# Mutating a minibinder against Burkholderia valyl-tRNA synthetase

The target was valyl-tRNA synthetase from Burkholderia, possibly a single domain of it: MLAAIASGVLRDIRQAKSGAKVSMKAAVAVVRVGDTVKRLAALQQARDDLCDARHIGELVKAVSEPPCVDVTLG

The starting minibinder was: NEEEENRAEIRVLIRILQEIVREFAENAGSDDPDAAVFRRIVRTVVILIREAKKKSGEEREELIDQIEDYLQMLVRIVRKVIAENNQ

All structures and binding outcomes described here were predicted by computation, not measured.

## 1. p.Val12His

The mutation p.Val12His replaced a valine in binder helix 1 that rested against target Leu10, Asp49 and Leu50. The variant was a far poorer predicted binder than the start, which remained the working design. No reliable bound arrangement emerged, probably because a polar imidazole suited the leucine-lined patch badly.

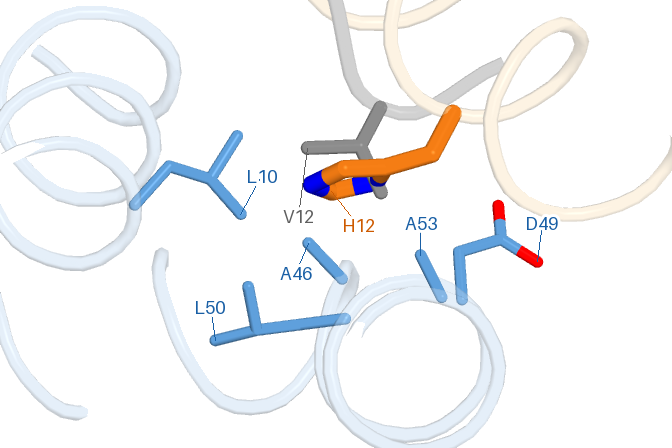
The p.Val12His site with target Leu10, Asp49 and Leu50, showing the old side chain in gray, the new in orange and target residues in blue. In every panel, a dashed line is a polar contact in that particular model; only those that persist from model to model count as bonds in the text.

## 2. p.Asn6His, p.Asp69Ser and p.Val75Asn

Binder Asn6, in helix 1, hydrogen-bonded to target Lys25. In binder helix 3, Asp69 formed a salt bridge with target Arg11, and Val75 touched target Met1 and Ala4. Replacing all three was predicted to diminish binding greatly. The binder could not be placed with confidence. Losing valine's nonpolar surface may have contributed, but no mutation was tested alone.

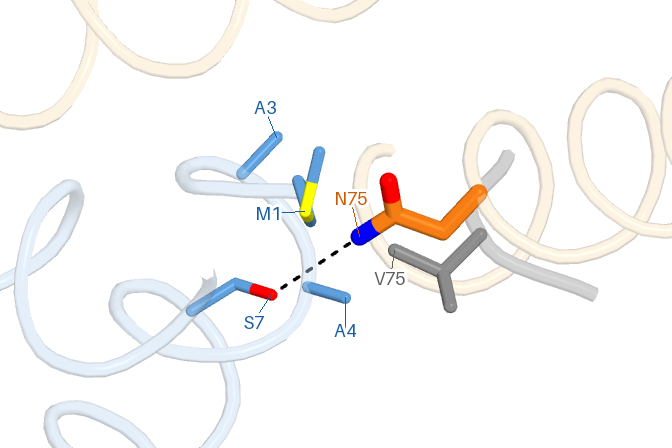
The p.Val75Asn site with target Met1, Ala3, Ala4 and Ser7.

## 3. p.Glu23Met, p.Asp65Val and p.Asp69Glu

Binder Glu23, in helix 1, lay against target Met1. Binder Asp65 and Asp69 both paired with target Arg11, and Asp65 also touched target Arg14. The predicted effect was strongly negative. Met23 and Val65 kept the packing, but binder positions 65, 69 and the unchanged Glu68 all lost their salt bridges to Arg11, perhaps leaving that arginine poorly accommodated.

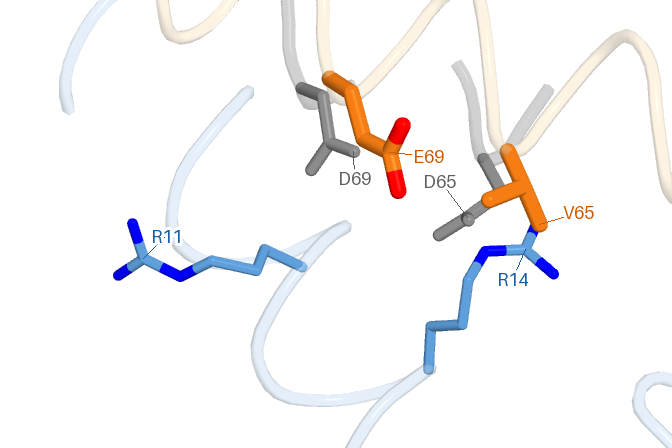
The p.Asp65Val and p.Asp69Glu sites with target Arg11 and Arg14.

## 4. p.Gln72Leu

Gln72, in binder helix 3, hydrogen-bonded to target Ser7. With leucine there, the variant underperformed badly in silico. Leu72 lay against target Ser7 and Arg11, while binder Asp65 switched its salt bridge from target Arg11 to Arg14, and binder Glu61 lost its own to Arg14. The cost may have come from disturbing these charged neighbors more than from leucine itself.

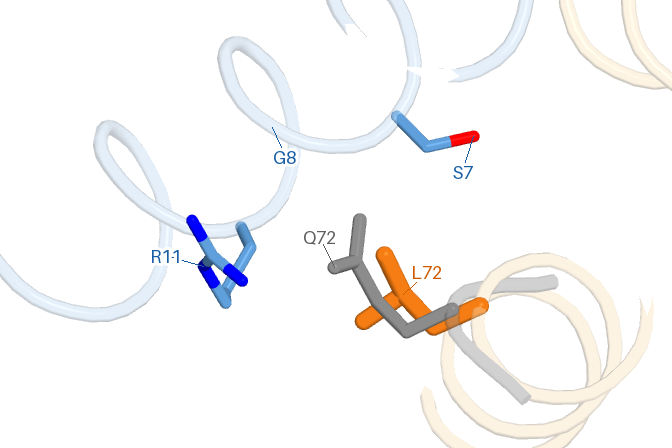
The p.Gln72Leu site with target Ser7, Gly8 and Arg11.

## 5. p.Glu5Arg, p.Glu23Asn and p.Glu61Asp

Three binder glutamates changed. Glu5 touched target Asp52 and hydrogen-bonded to target His55, Glu23 met target Met1, and Glu61 paired with target Arg14 while touching target Met24. This was a much poorer predicted binder. Arg5 contacted only target Ala53, Asn23 stayed on Met1, and Asp61 kept Met24 without the salt bridge. Reversed charge at position 5 or shorter reach at 61 could have been responsible.

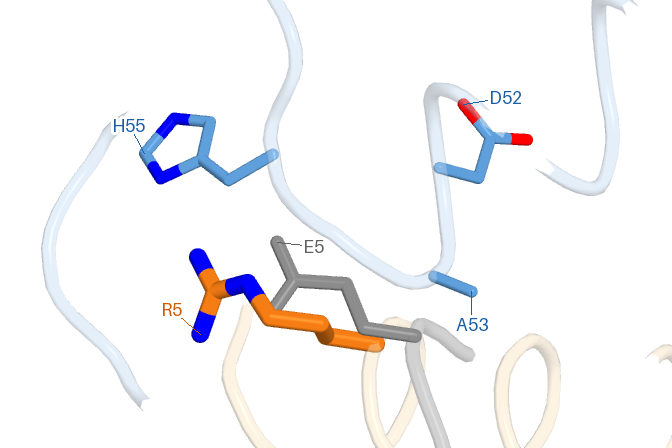
The p.Glu5Arg site with target Asp52, Ala53 and His55.

## 6. p.Arg7Glu, p.Glu23Val and p.Ala36Pro

Binder Arg7 (helix 1) and Ala36 (helix 2) had no lasting target contact, whereas Glu23 touched target Met1. The variant underperformed in silico. Val23 still met Met1, the other two stayed off the target, and binder Gln72 lost its hydrogen bond to target Ser7. Proline, which lacks a backbone amide hydrogen, may have unsettled helix 2.

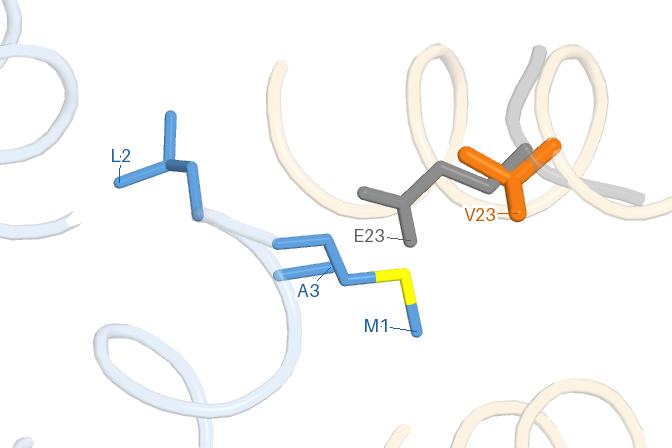
The p.Glu23Val site with target Met1, Leu2 and Ala3.

## 7. p.Glu5Ala, p.Leu13Ser and p.Ile20Ala

Along binder helix 1, Glu5 contacted target Asp52 and His55, Leu13 grazed target Leu10, and Ile20 sat on target Ala3. Together the mutations were predicted to diminish binding sharply. The modelled complex was too uncertain to interpret. Removing two large hydrophobic side chains plausibly weakened the binder's core or its binding face.

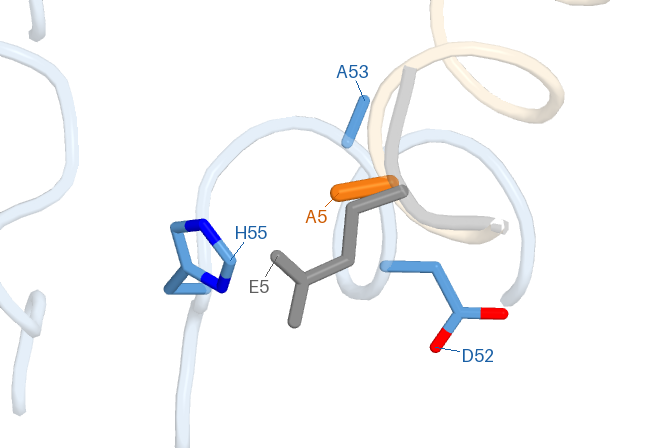
The p.Glu5Ala site with target Asp52, Ala53 and His55.

## 8. p.Glu4Lys, p.Val12Leu and p.Arg79Asp

In the binder, Glu4 made no persistent contact, Val12 touched target Leu10, Asp49 and Leu50, and Arg79, in helix 3, brushed target Ala4. The predicted effect was positive, and all three mutations entered the working design.

Leu12 nestled against target Leu10 and Leu50, Lys4 skimmed target Asp52, and Asp79 had no regular partner. Binder Arg15 gained contact with target Leu2, although binder Gln72 lost its bond to target Ser7. A larger aliphatic residue may have filled the leucine patch better, but its contribution was not isolated.

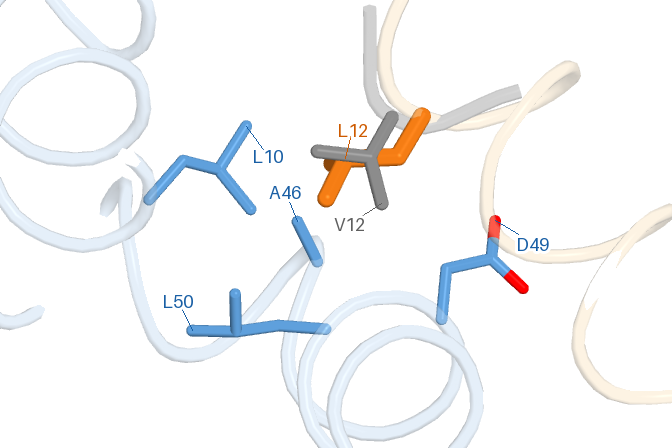
The p.Val12Leu site with target Leu10, Ala46, Asp49 and Leu50.

## 9. p.Arg11Phe, p.Glu61Asp and p.Gln72Thr

The binder's Arg11 formed a salt bridge with target Asp49. Its Glu61 now paired with target Arg14 and Lys25, and its Gln72 leaned on the target's Arg11. Against the new working design, the variant underperformed severely in silico. Phe11 left Asp49, Asp61 retained only target Met24, and Thr72 scarcely reached target Arg11. Losing charge pairs on both helices was a likely cause.

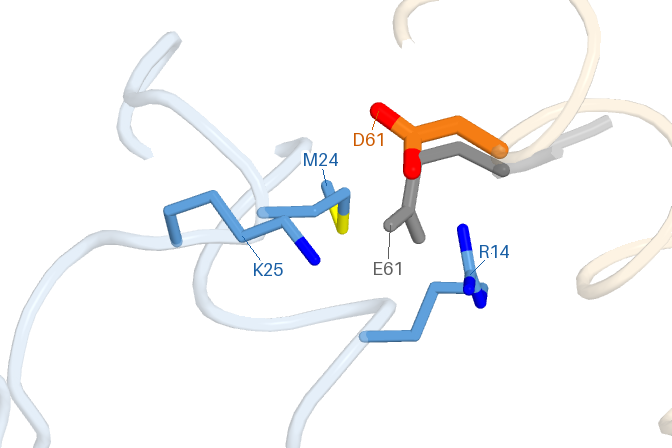
The p.Glu61Asp site with target Arg14, Met24 and Lys25.

## 10. p.Glu68Ser

Glu68, in binder helix 3, touched target Leu10 and formed salt bridges with target Arg11, Arg14 and Arg54. Serine there gave a far poorer predicted binder. No dependable binding mode was found, suggesting that this arginine cluster needed a long, negatively charged partner. Serine offered neither reach nor charge.

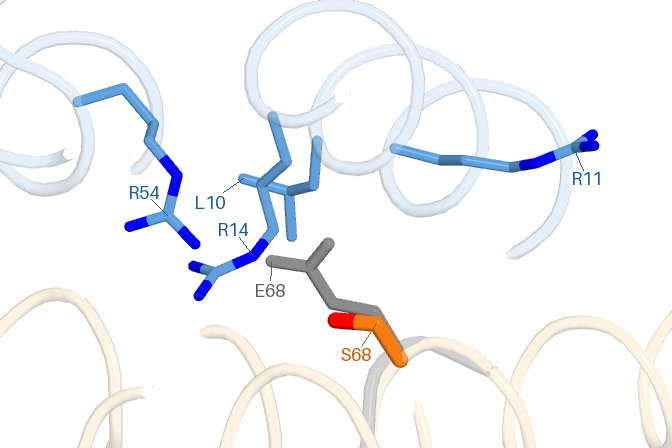
The p.Glu68Ser site with target Leu10, Arg11, Arg14 and Arg54.

## 11. p.Glu5Ala, p.Asp65Ala and p.Gln72Leu

Binder Glu5 touched target Asp52, binder Asp65 paired with target Arg11 and touched target Arg14, and binder Gln72 rested on target Arg11. The combination was predicted to boost binding and became the working design.

Ala5 made only glancing contacts, Ala65 stayed against Arg14, and Leu72 covered target Ser7 and Arg11. Several salt bridges disappeared, so the contacts did not readily explain the gain. Since p.Gln72Leu alone had been strongly unfavorable in the starting design, its effect probably depended on its surroundings, perhaps on whether Asp65 was present.

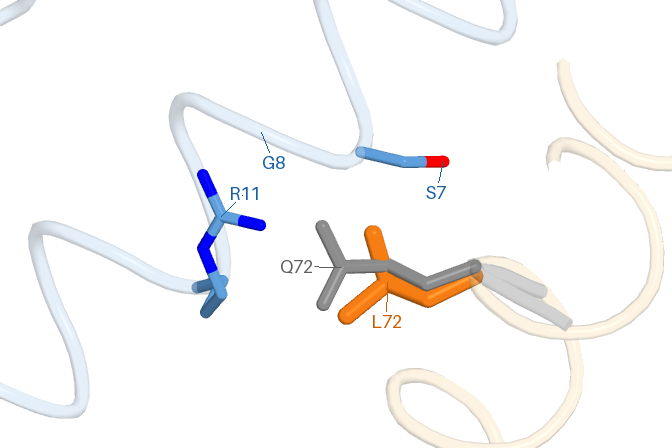
The p.Gln72Leu site with target Ser7, Gly8 and Arg11.

## 12. p.Glu2Arg, p.Glu9Asn and p.Ile20Val

In binder helix 1, Glu2 and Glu9 formed salt bridges with target Lys25 and Arg54, respectively, and Ile20 touched target Ala3. The predicted effect was negative. Arg2 put a positive charge near Lys25, Asn9 kept only target Ala53, and Val20 still met Ala3. A worse charge match seemed the likeliest explanation.

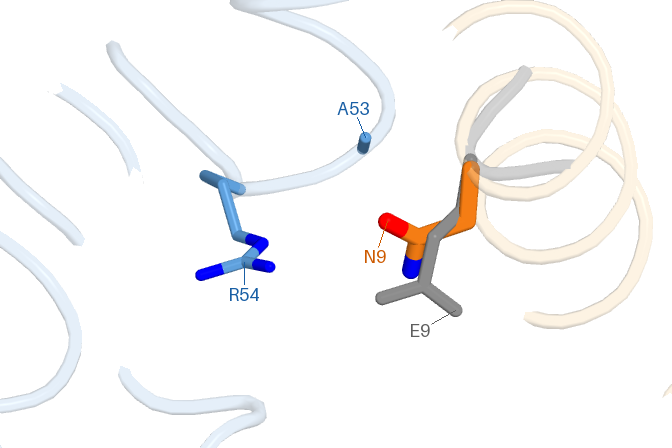
The p.Glu9Asn site with target Ala53 and Arg54.

## 13. p.Glu2Lys, p.Ile16Thr and p.Asp79Asn

Binder Glu2 paired with target Lys25, binder Ile16 in helix 1 covered target Ala3 and Ala6, and binder Asp79 lacked a stable contact. The result was a poorer predicted binder. Lys2 lost the pairing, Thr16 only brushed the alanines and target Ser7, and Asn79 grazed target Leu2. Both the missing salt bridge and the looser nonpolar packing may have mattered.

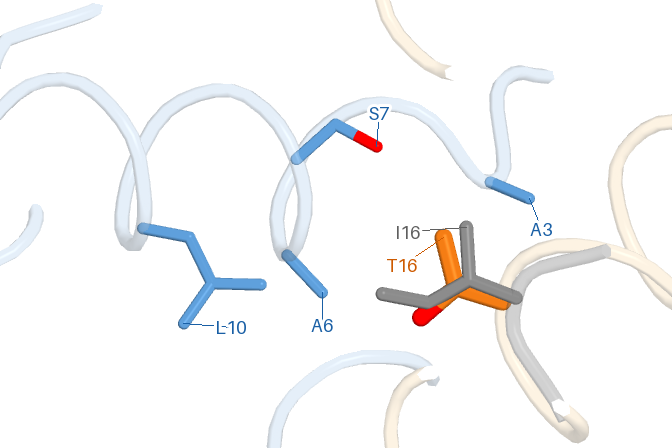
The p.Ile16Thr site with target Ala3, Ala6, Ser7 and Leu10.

## 14. p.Ile16Leu, p.Glu61Ala and p.Glu68Met

On the binder, Ile16 lay on target Ala3 and Ala6, Glu61 lightly touched target Met24 and Lys25, and Glu68 met target Leu10 while pairing with target Arg14 and Arg54. In silico, the variant underperformed by a wide margin. Leu16 added target Leu2, Ala61 disengaged, and Met68 kept Leu10 without the salt bridges. Taken with p.Glu68Ser, this suggested that length could not replace charge at position 68.

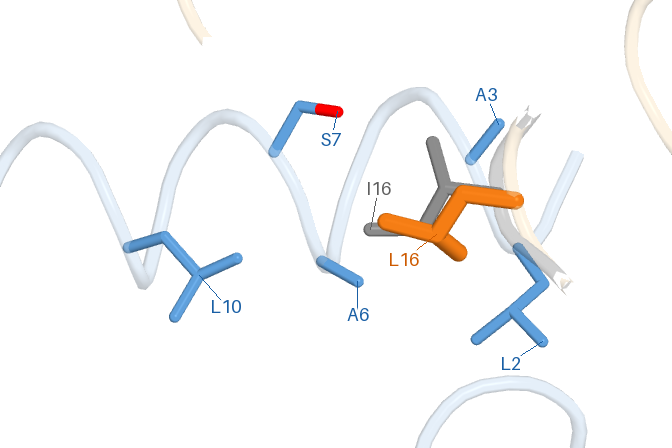
The p.Ile16Leu site with target Leu2, Ala3 and Ala6.

## 15. p.Glu19Asp

Glu19, in binder helix 1, rested against target Leu2. Shortened to aspartate, it gave a variant that outperformed the working design in silico and replaced it. Asp19 touched target Leu2 and Ala3 and hydrogen-bonded to the backbone of target Met1, Leu2 and Ala3. Backbone amides at the start of a helix lack their usual partners, and the shorter side chain probably positioned its carboxylate to cap them.

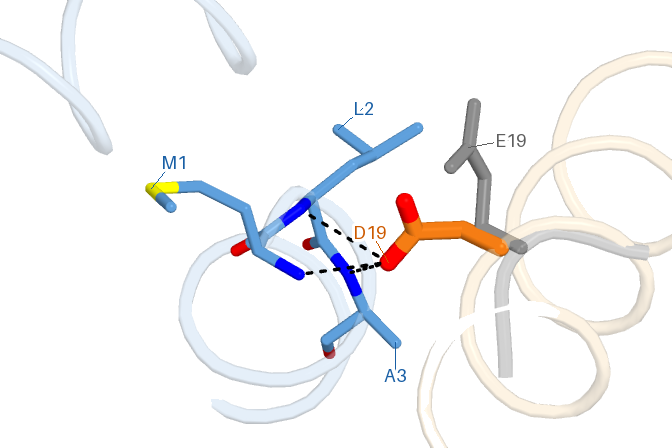
The p.Glu19Asp site with target Met1, Leu2 and Ala3.

## 16. p.Arg11Lys

Binder Arg11, in helix 1, lay against target Asp49 and formed a salt bridge with it. The predicted effect of lysine was roughly neutral, and the working design kept arginine. Lys11 still touched Asp49 without the salt bridge, and binder Arg15 lost contact with target Leu2. A nearby positive charge may have been enough.

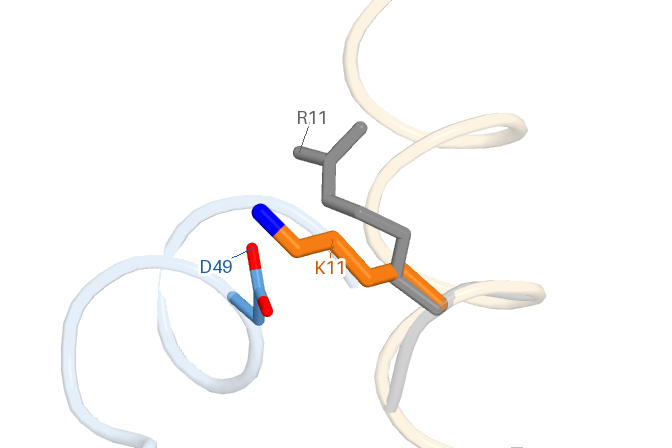
The p.Arg11Lys site with target Asp49.

## The final design and what the predictions favored

The best design was variant 15, a far better predicted binder than the start: NEEKANRAEIRLLIRILQDIVREFAENAGSDDPDAAVFRRIVRTVVILIREAKKKSGEEREELIAQIEDYLLMLVRIVDKVIAENNQ

It carried p.Glu4Lys, p.Glu5Ala, p.Val12Leu, p.Glu19Asp, p.Asp65Ala, p.Gln72Leu and p.Arg79Asp.

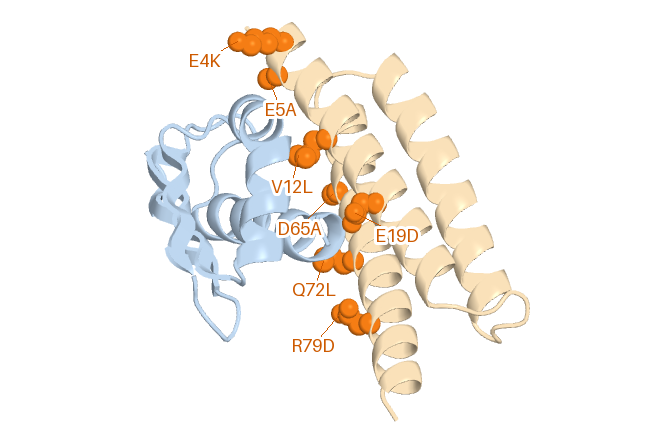
The final complex, with the target in pale blue, the binder in pale orange and side chains that differ from the start as orange spheres.

The predictions favored nonpolar contacts flanked by charge pairs, all on binder helices 1 and 3. Binder Leu12 met target Leu10 and Leu50, while binder Ile16, Ile20 and Val75 covered alanines early in the target sequence. Binder Ala65 and Leu72 were favored as part of a combination.

Single mutations gave the clearest support to two binder acids: glutamate at 68, facing target Arg14 and Arg54, and aspartate at 19, facing the backbone of target Met1 to Ala3. Combined mutations also pointed to acids at binder positions 2 and 9, opposite target Lys25 and Arg54. Either arginine or lysine suited binder position 11, beside target Asp49.

The predictions disfavored histidine at binder position 12, loss of charge at 68, and leucine at 72 in the otherwise unchanged starting design. Less certainly, they argued against polar residues at 13, 16 or 75, positive charge at 2, and proline within helix 2.